# Variants of a nanobody against a SnoaL-like protein

The target is a SnoaL-like domain-containing protein from Pseudomonadota.

Target sequence: MTLPAPIETYFTAEAPQEGPRFAAAFAPEAIVHDEGKSHRGPAEIEAWWKAAKAKYRHRAEPLEVTEARGKTVVRARVSGHFPGSPAMLTFTFGLSGDRITDLRIGG

Starting nanobody: QLQLVESGGGLVQAGGSMRLSCAASGFIRNYRMGWHRQAPGKQRELVAKIFFSFTSYDDSVKGRFTISRDNTKNTVYLQMNSLKVEDTAVYYCAAVRGSDGDNYAYWGQGTQVTVSS

In silico complex, binder last:
Amino acid sequence: MTLPAPIETYFTAEAPQEGPRFAAAFAPEAIVHDEGKSHRGPAEIEAWWKAAKAKYRHRAEPLEVTEARGKTVVRARVSGHFPGSPAMLTFTFGLSGDRITDLRIGG
Amino acid sequence: QLQLVESGGGLVQAGGSMRLSCAASGFIRNYRMGWHRQAPGKQRELVAKIFFSFTSYDDSVKGRFTISRDNTKNTVYLQMNSLKVEDTAVYYCAAVRGSDGDNYAYWGQGTQVTVSS
């Protein structure tokens, strides 16, 4: 059982200096849906990621990966500075080639 | 700059067990860690790897070897059970940042495992 390369990049990027590496995992038209908001394109997605890291200082540990309806679904334990930490979250990735095209994060 | 040091190798009789340890000089959480081995006259081969909780094994060791990690000790283990003479090799610990595939960038100096019949 292995994670697709762009998803491994997603979960291993931690420091703000890794923002360009994190953003490179996404397709130019990619969209992230998180906390009822949408972030479109690598620049907005990088900004969202940096803001979330600064606010929550979170780390995600991917625990399970499955394939469903053409998506890669990862369940991860996310810990950080937020009420209810640690939380089990579901990351639903759409992929095209070696890039993420869609990501939905939910409980 | 990650440094890796293997320990736990030695001489063991066939059918026996041995646990190898790999101590890392830094945090290994975001690394794929692997155990490779090289028998005399053969090419080095991947034996087992671990990334977070995801593990993978070469077919020749499935059911006999178990890779594990302790991130609080920055240590990776290889539990080797039901050892065979063909498991005789130098065992290397290796690490690569996630997403770089099996292009391991950091290597230990190796520990000898000798299985006698």
């Amino acid at each position: 059982m292995t994670l697709p390369a762009p998803i491994e990049t997603y979960f291993t990027a931690e420091a703000p200096q890794e923002g360009p590496r994190f953003a490179a995992a996404f397709a130019p038209e990619a969209i992230v849906h998180d906390e009822g908001k949408s972030h479109r394109g690598p620049a907005e997605i990088e900004a969202w990621w940096k803001a979330a890291k600064a606010k929550y200082r979170h780390r995600a540990e991917p625990l399970e990966v499955t394939e469903a309806r053409g998506k890669t679904v990862v369940r991860a334990r996310v810990s950080g500075h937020f009420p209810g930490s640690p939380a089990m979250l579901t990351f639903t990735f759409g992929l095209s080639g070696d890039r993420i095209t869609d990501l939905r994060i939910g409980g | 700059q990650l440094q890796l040091v293997e320990s736990g190798g030695g001489l063991v009789q066939a059918g026996g067990s041995m646990r190898l340890s790999c101590a890392a000089s830094g945090f290994i959480r975001n690394y794929r860690m692997g155990w490779h081995r090289q028998a005399p006259g053969k090419q080095r081969e991947l034996v087992a790897k671990i990334f977070f909780s995801f593990t993978s094994y070469d077919d020749s060791v499935k059911g006999r070897f178990t890779i594990s990690r302790d991130n609080t000790k920055n240590t990776v283990y290889l539990q080797m059970n039901s050892l065979k003479v063909e498991d005789t090799a130098v065992y290397y610990c290796a690490a690569v940042r996630g997403s770089d595939g099996d292009n391991y960038a950091y290597w230990g100096q190796g520990t000898q495992v000798t299985v006698s019949s």

All structures and outcomes described here are computed predictions, unverified by measurement.

## Design 1: Phe54Tyr

Once Phe54Tyr is introduced into CDR2 (numbering runs sequentially along each chain), the predicted interaction weakens. In the starting nanobody, Phe54 lies against a largely hydrophobic target patch formed by Met1, Leu3 and Pro62 through Val65. A hydroxyl may be unwelcome there, though the variant cannot be placed reliably enough to tell.

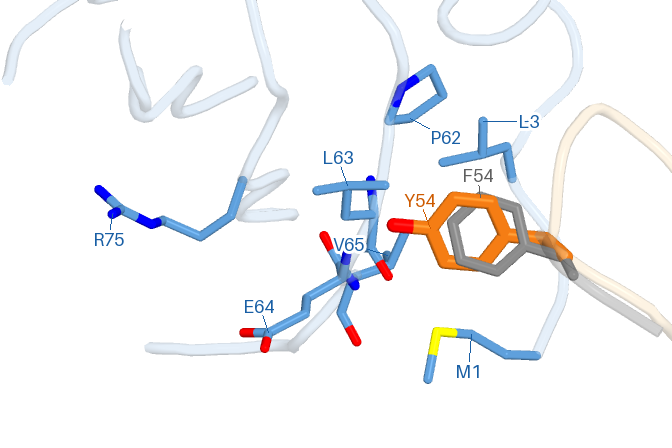
Phe54Tyr, with the old side chain gray, the new one orange, and target residues including Met1, Leu3 and Pro62 through Val65 blue. Here and below, any dashes link polar atoms that lie close in one sampled model; the text counts only contacts that most of the models share.

## Design 2: Gly98Phe

According to the model, Gly98Phe in CDR3 decreases binding. The glycine backbone hydrogen-bonds to target Arg21, and a bulky ring could crowd that approach or reshape the loop. The variant's position on the target is uncertain.

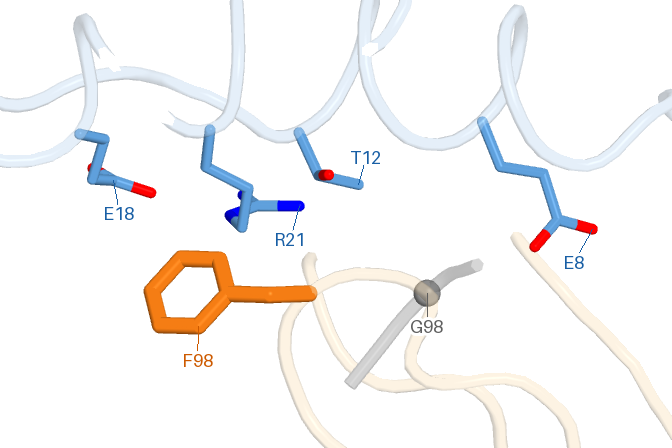
Gly98Phe beside target Glu8, Thr12, Glu18 and Arg21.

## Design 3: Ser53Val

The Ser53Val variant is predicted to associate far more readily, and it becomes the parent sequence, the best so far and the basis for further changes. In CDR2, serine only grazes target Pro62 and Leu63, whereas valine rests against Leu63, a natural hydrophobic pairing.

Elsewhere, binder Arg97 replaces Phe51 against target Thr12, while binder Ser99 settles against target Arg21 and loses its hydrogen bond to target Thr9. The gain may owe as much to this resettling as to the valine's own contact.

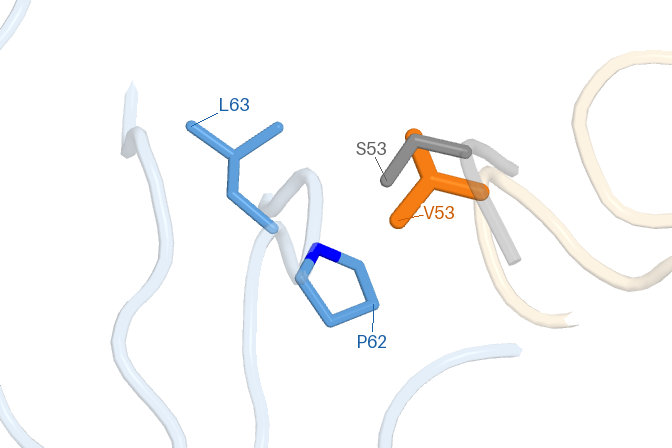
Ser53Val beside target Pro62 and Leu63.

## Design 4: Val53Arg and Arg97Asp

Modeling suggests that, with Val53Arg and Arg97Asp, the binder loses a great deal of affinity. No dependable structure emerges, but both changes are suspect. The first puts a charge beside target Leu63. The second, in CDR3, removes an arginine that salt-bridges target Glu18 and hydrogen-bonds to the target's Thr12 backbone, leaving an acid that Glu18 could repel.

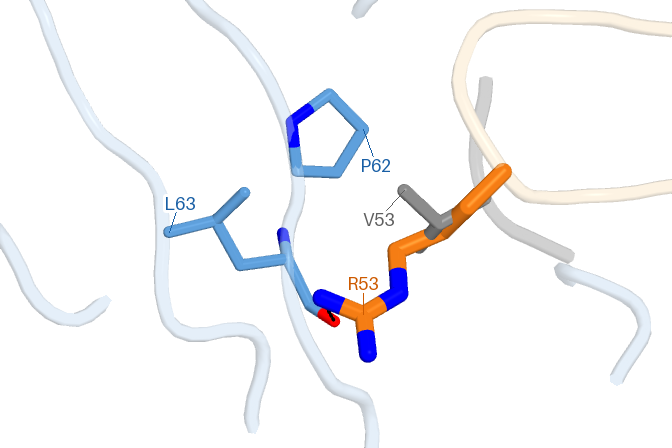
Val53Arg beside target Pro62 and Leu63.

## Design 5: Phe51Ile and Asp100Gly

With Phe51Ile in CDR2 and Asp100Gly in CDR3, the computed interaction strengthens, and both join the parent sequence. Phe51 contacts target Leu3, Glu8 and Phe11; isoleucine keeps only Glu8. The neighboring binder Phe52 now reaches target Leu3, Phe11 and Thr12 and leaves Glu61, perhaps because it has more room.

Gly100 gives up the aspartate's salt bridge to target Arg21 but may let the loop relax. Since the changes arrive together, neither can take the credit alone.

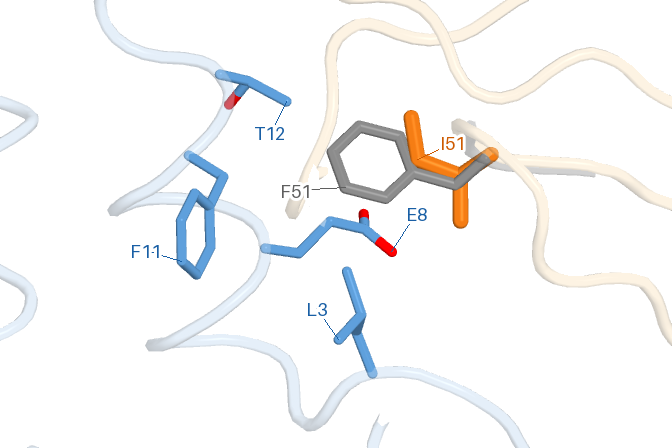
Phe51Ile among target Leu3, Glu8, Phe11 and Thr12.

## Design 6: Arg32Tyr

In the model, Arg32Tyr in CDR1 sharply decreases binding. Arg32 forms a salt bridge with target Glu8, which a neutral tyrosine cannot reproduce. That loss is the likely cause, although the variant's binding geometry is unresolved.

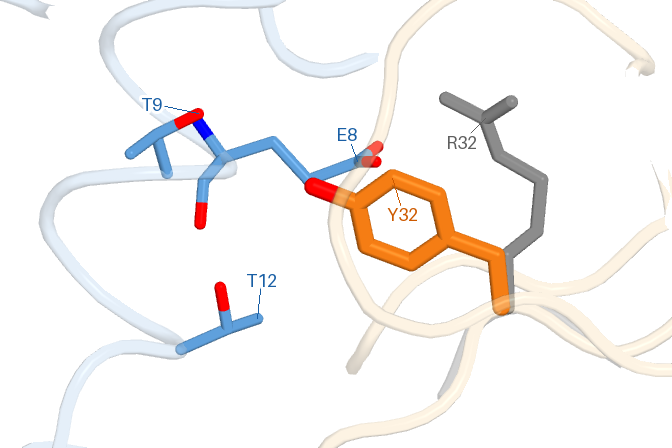
The Arg32Tyr variant laid onto the parent's pose, near target Glu8, Thr9 and Thr12.

## Design 7: Arg32Val and Ser99Met

A variant carrying Arg32Val and Ser99Met is expected to associate far less readily than the parent sequence. Val32 hardly reaches target Glu8, and binder Lys49 takes over the salt bridge without rescuing the design. In CDR3, Met99 loses the serine's hydrogen bonds to target Glu8 and Thr9. The bonds from binder Arg29 to target Ala60 and binder Gly98 to target Arg21 also go. Either change could be responsible.

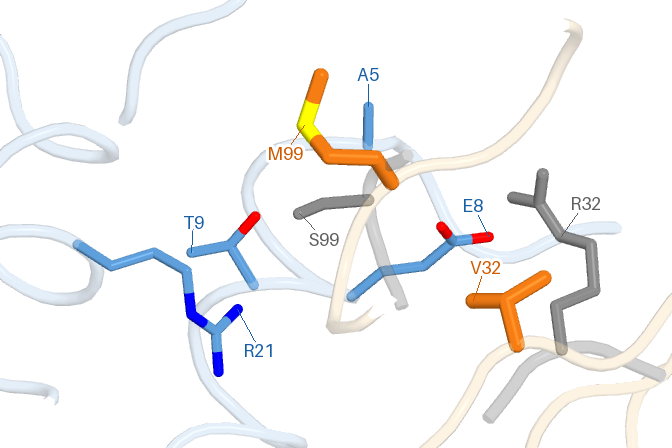
Arg32Val and Ser99Met with target Ala5, Glu8, Thr9 and Arg21.

## Design 8: Gly98Lys

Upon Gly98Lys, the binder loses much of its modeled affinity. The backbone hydrogen bond to target Arg21 disappears, as does the one from binder Ser99 to target Glu8. Lysine brings a positive charge near an arginine, but since phenylalanine also fares poorly, the simpler inference is that this loop needs glycine's small size or flexibility.

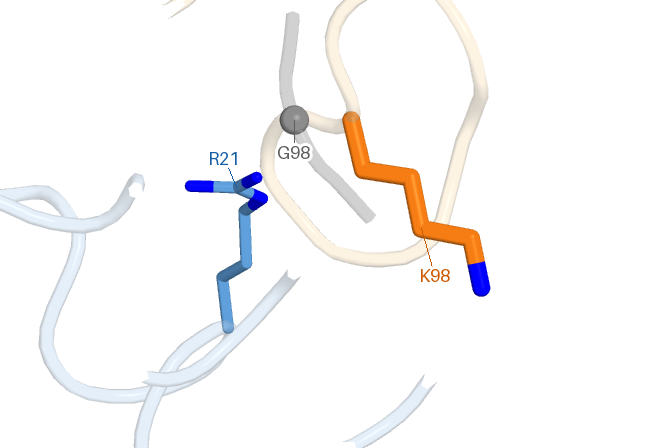
Gly98Lys near target Arg21, with the parent laid onto the variant's pose.

## Design 9: Ser56Met and Gly98Ser

Once Ser56Met and Gly98Ser are introduced, the predicted interaction weakens. In CDR2, Met56 makes fuller contact with target Thr2 than serine does. In CDR3, however, the backbone bonds to target Arg21 and Glu8 are lost, just as with lysine. Even a small side chain at position 98 seems disruptive, though a cost from the methionine cannot be excluded.

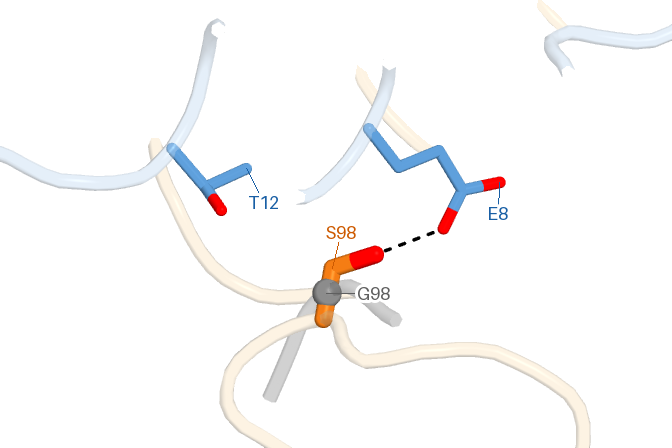
Gly98Ser beside target Glu8 and Thr12.

## Design 10: Arg29Met

According to the model, Arg29Met in CDR1 leaves binding essentially unaffected, and the parent sequence keeps arginine. The salt bridge to target Glu14 and the hydrogen bond to the target's Ala60 backbone give way to packing against its Arg59 and Glu61. Binder Phe27 also meets target Arg59, so the new packing plausibly offsets the lost polar contacts.

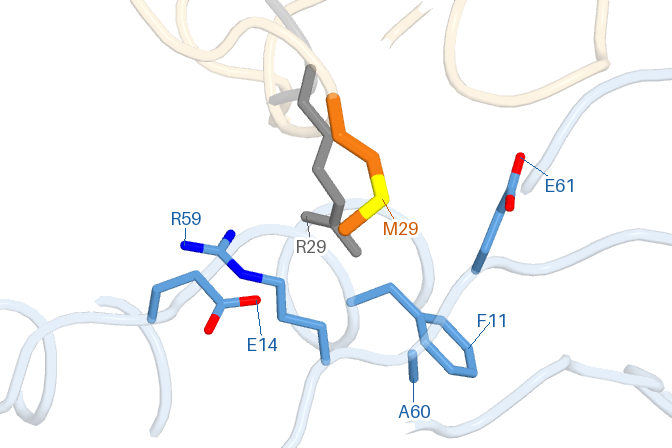
Arg29Met among target Phe11, Glu14, Arg59, Ala60 and Glu61.

## Design 11: Ile51Thr

The Ile51Thr variant is predicted to associate far less readily than the parent sequence. Ile51 leans on target Glu8, and threonine, though also β-branched, is smaller and more polar. The position probably needs nonpolar bulk, but there is no trustworthy structure of the variant to confirm this.

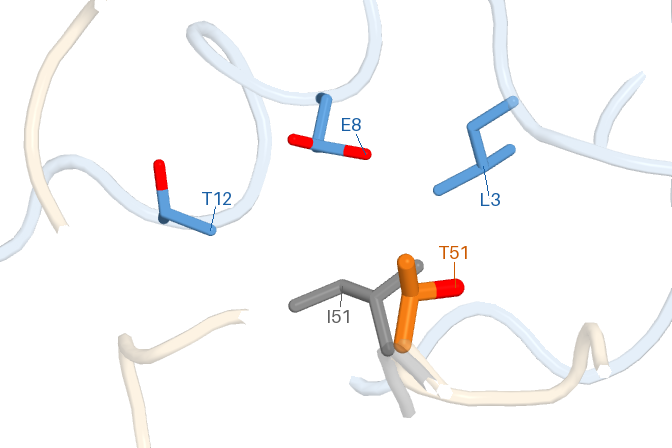
The Ile51Thr variant laid onto the parent's pose, near target Leu3, Glu8 and Thr12.

## Design 12: Phe52Trp

Modeling suggests that Phe52Trp costs the binder affinity. Tryptophan keeps the contacts with target Leu3, Phe11, Thr12 and Pro62 and adds Glu61. Yet binder Phe54 leaves target Leu63, and binder Arg29 and Ser99 lose their hydrogen bonds to target Ala60 and Glu8, respectively. The larger ring appears to fit at the expense of the surrounding interface.

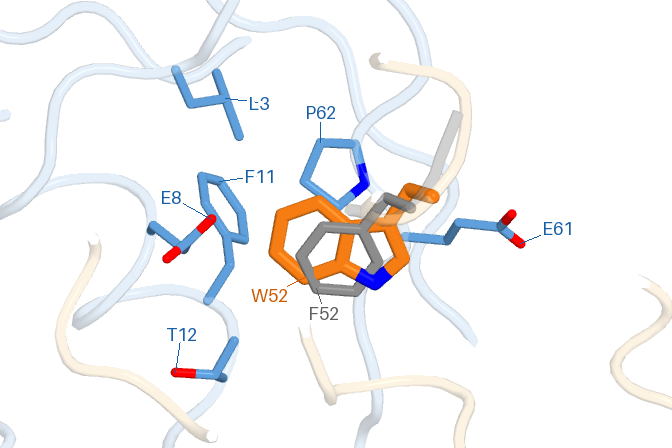
Phe52Trp among target Leu3, Glu8, Phe11, Thr12, Glu61 and Pro62.

## Design 13: Phe54Ile

With Phe54Ile in place, the computed interaction persists at about the same strength, and the change is not carried forward. Isoleucine holds target Leu3 and Val65 but lets go of Pro62, Leu63 and Glu64, while binder Ile51 picks up target Leu3. Hydrophobic character seems to matter more here than an aromatic ring.

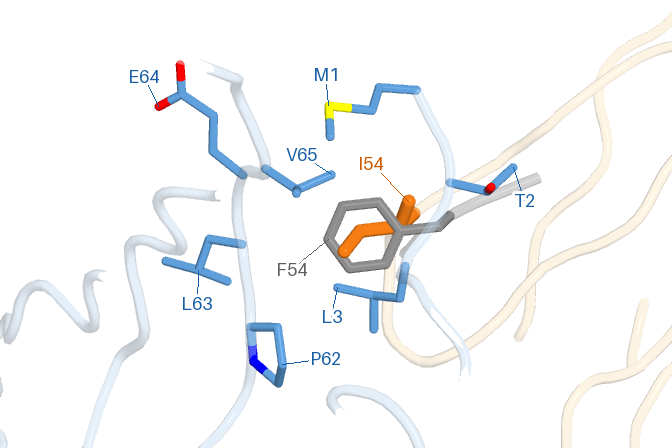
Phe54Ile with target Met1 through Leu3 and Pro62 through Val65.

## Design 14: Phe54Tyr in the current parent sequence

In this background, the model has Phe54Tyr greatly decreasing binding. Tyrosine retains target Leu3, Pro62 and Val65, adds Met1, and trades packing against Leu63 and Glu64 for a hydrogen bond to the Glu64 backbone. These contacts alone do not explain so large a drop. One possibility is that stripping water from the hydroxyl costs more than the bond repays.

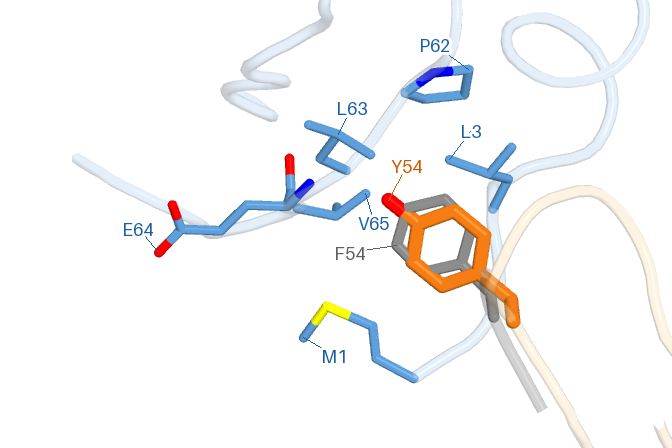
Phe54Tyr with target Met1, Leu3 and Pro62 through Val65.

## Design 15: Val53Ser

The Val53Ser variant is expected to associate about as readily as the parent sequence, which keeps valine. Serine gives up the close fit to target Leu63 and again only brushes it and Pro62. Valine's large earlier benefit therefore seems to depend on context, and the changes at binder positions 51 and 100 may have made it dispensable.

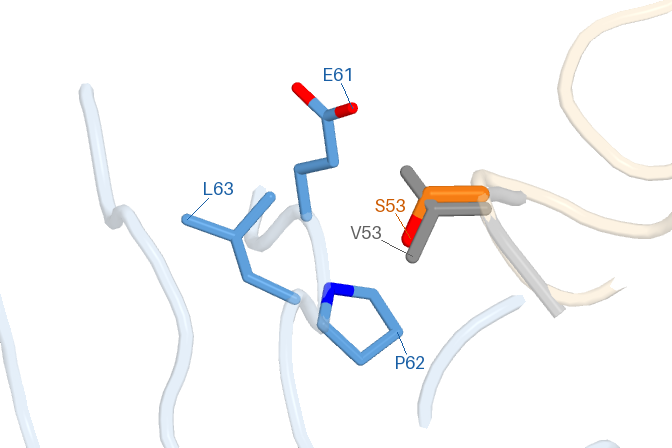
Val53Ser beside target Glu61, Pro62 and Leu63.

## Design 16: Ser99Gly

Upon Ser99Gly, the binder gains predicted affinity, and the change is kept. Glycine loses the serine's packing and hydrogen bond with target Thr9 but preserves the backbone bond to target Glu8. Lost contacts do not account for a gain; perhaps the glycine-rich loop adopts its bound shape with less strain.

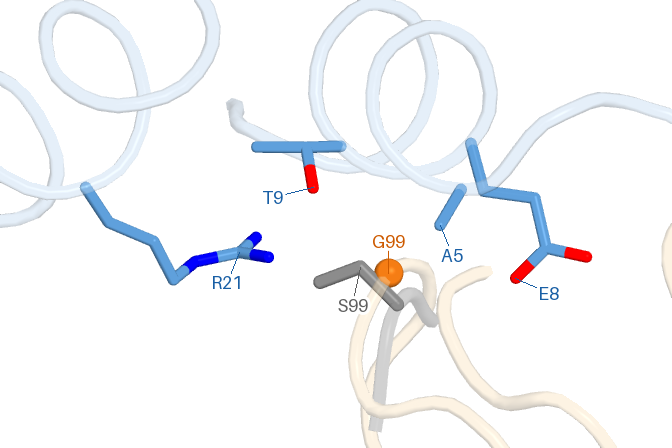
Ser99Gly with target Ala5, Glu8, Thr9 and Arg21.

## The final design: Phe51Ile, Ser53Val, Ser99Gly and Asp100Gly

Design 16 is the best overall. Its interface is modeled with confidence, and it is predicted to bind far better than the starting nanobody.

Final sequence: QLQLVESGGGLVQAGGSMRLSCAASGFIRNYRMGWHRQAPGKQRELVAKIIFVFTSYDDSVKGRFTISRDNTKNTVYLQMNSLKVEDTAVYYCAAVRGGGGDNYAYWGQGTQVTVSS

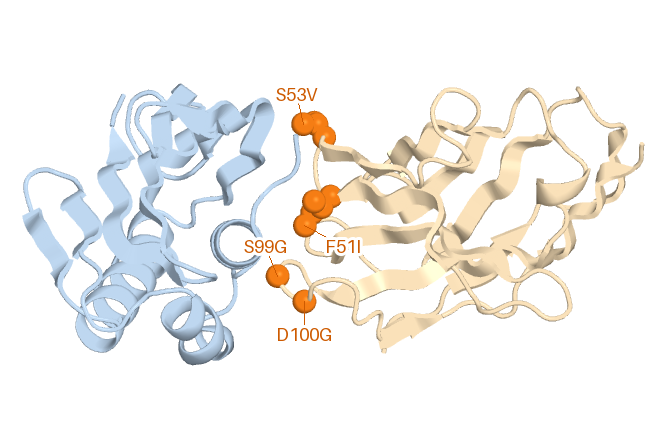
The whole final complex, with the target pale blue, the binder pale orange and side chains that differ from the start as orange spheres.

## What this target wants from a binder

The predictions favor a hydrophobic CDR2 over target Leu3, Phe11 and Pro62 through Val65. In the binder, that means nonpolar bulk such as isoleucine at 51, phenylalanine at 52, and phenylalanine or isoleucine at 54. Valine suits 53, although serine can do as well in some contexts.

Around this core, the favored designs pair binder Arg32 with target Glu8 and binder Arg97 with target Glu18, though Arg97 is never changed alone. Binder position 29 accepts either arginine or methionine. In CDR3, the models prefer glycines at 98 through 100, with the backbone of 98 and 99 bonding to target Thr12, Arg21 and Glu8; the evidence for 100 comes only from a paired change.

The predictions argue against any of the tested side chains at binder position 98, hydroxyl groups at 51 or 54, a larger ring at 52, and the loss of positive charge at 32.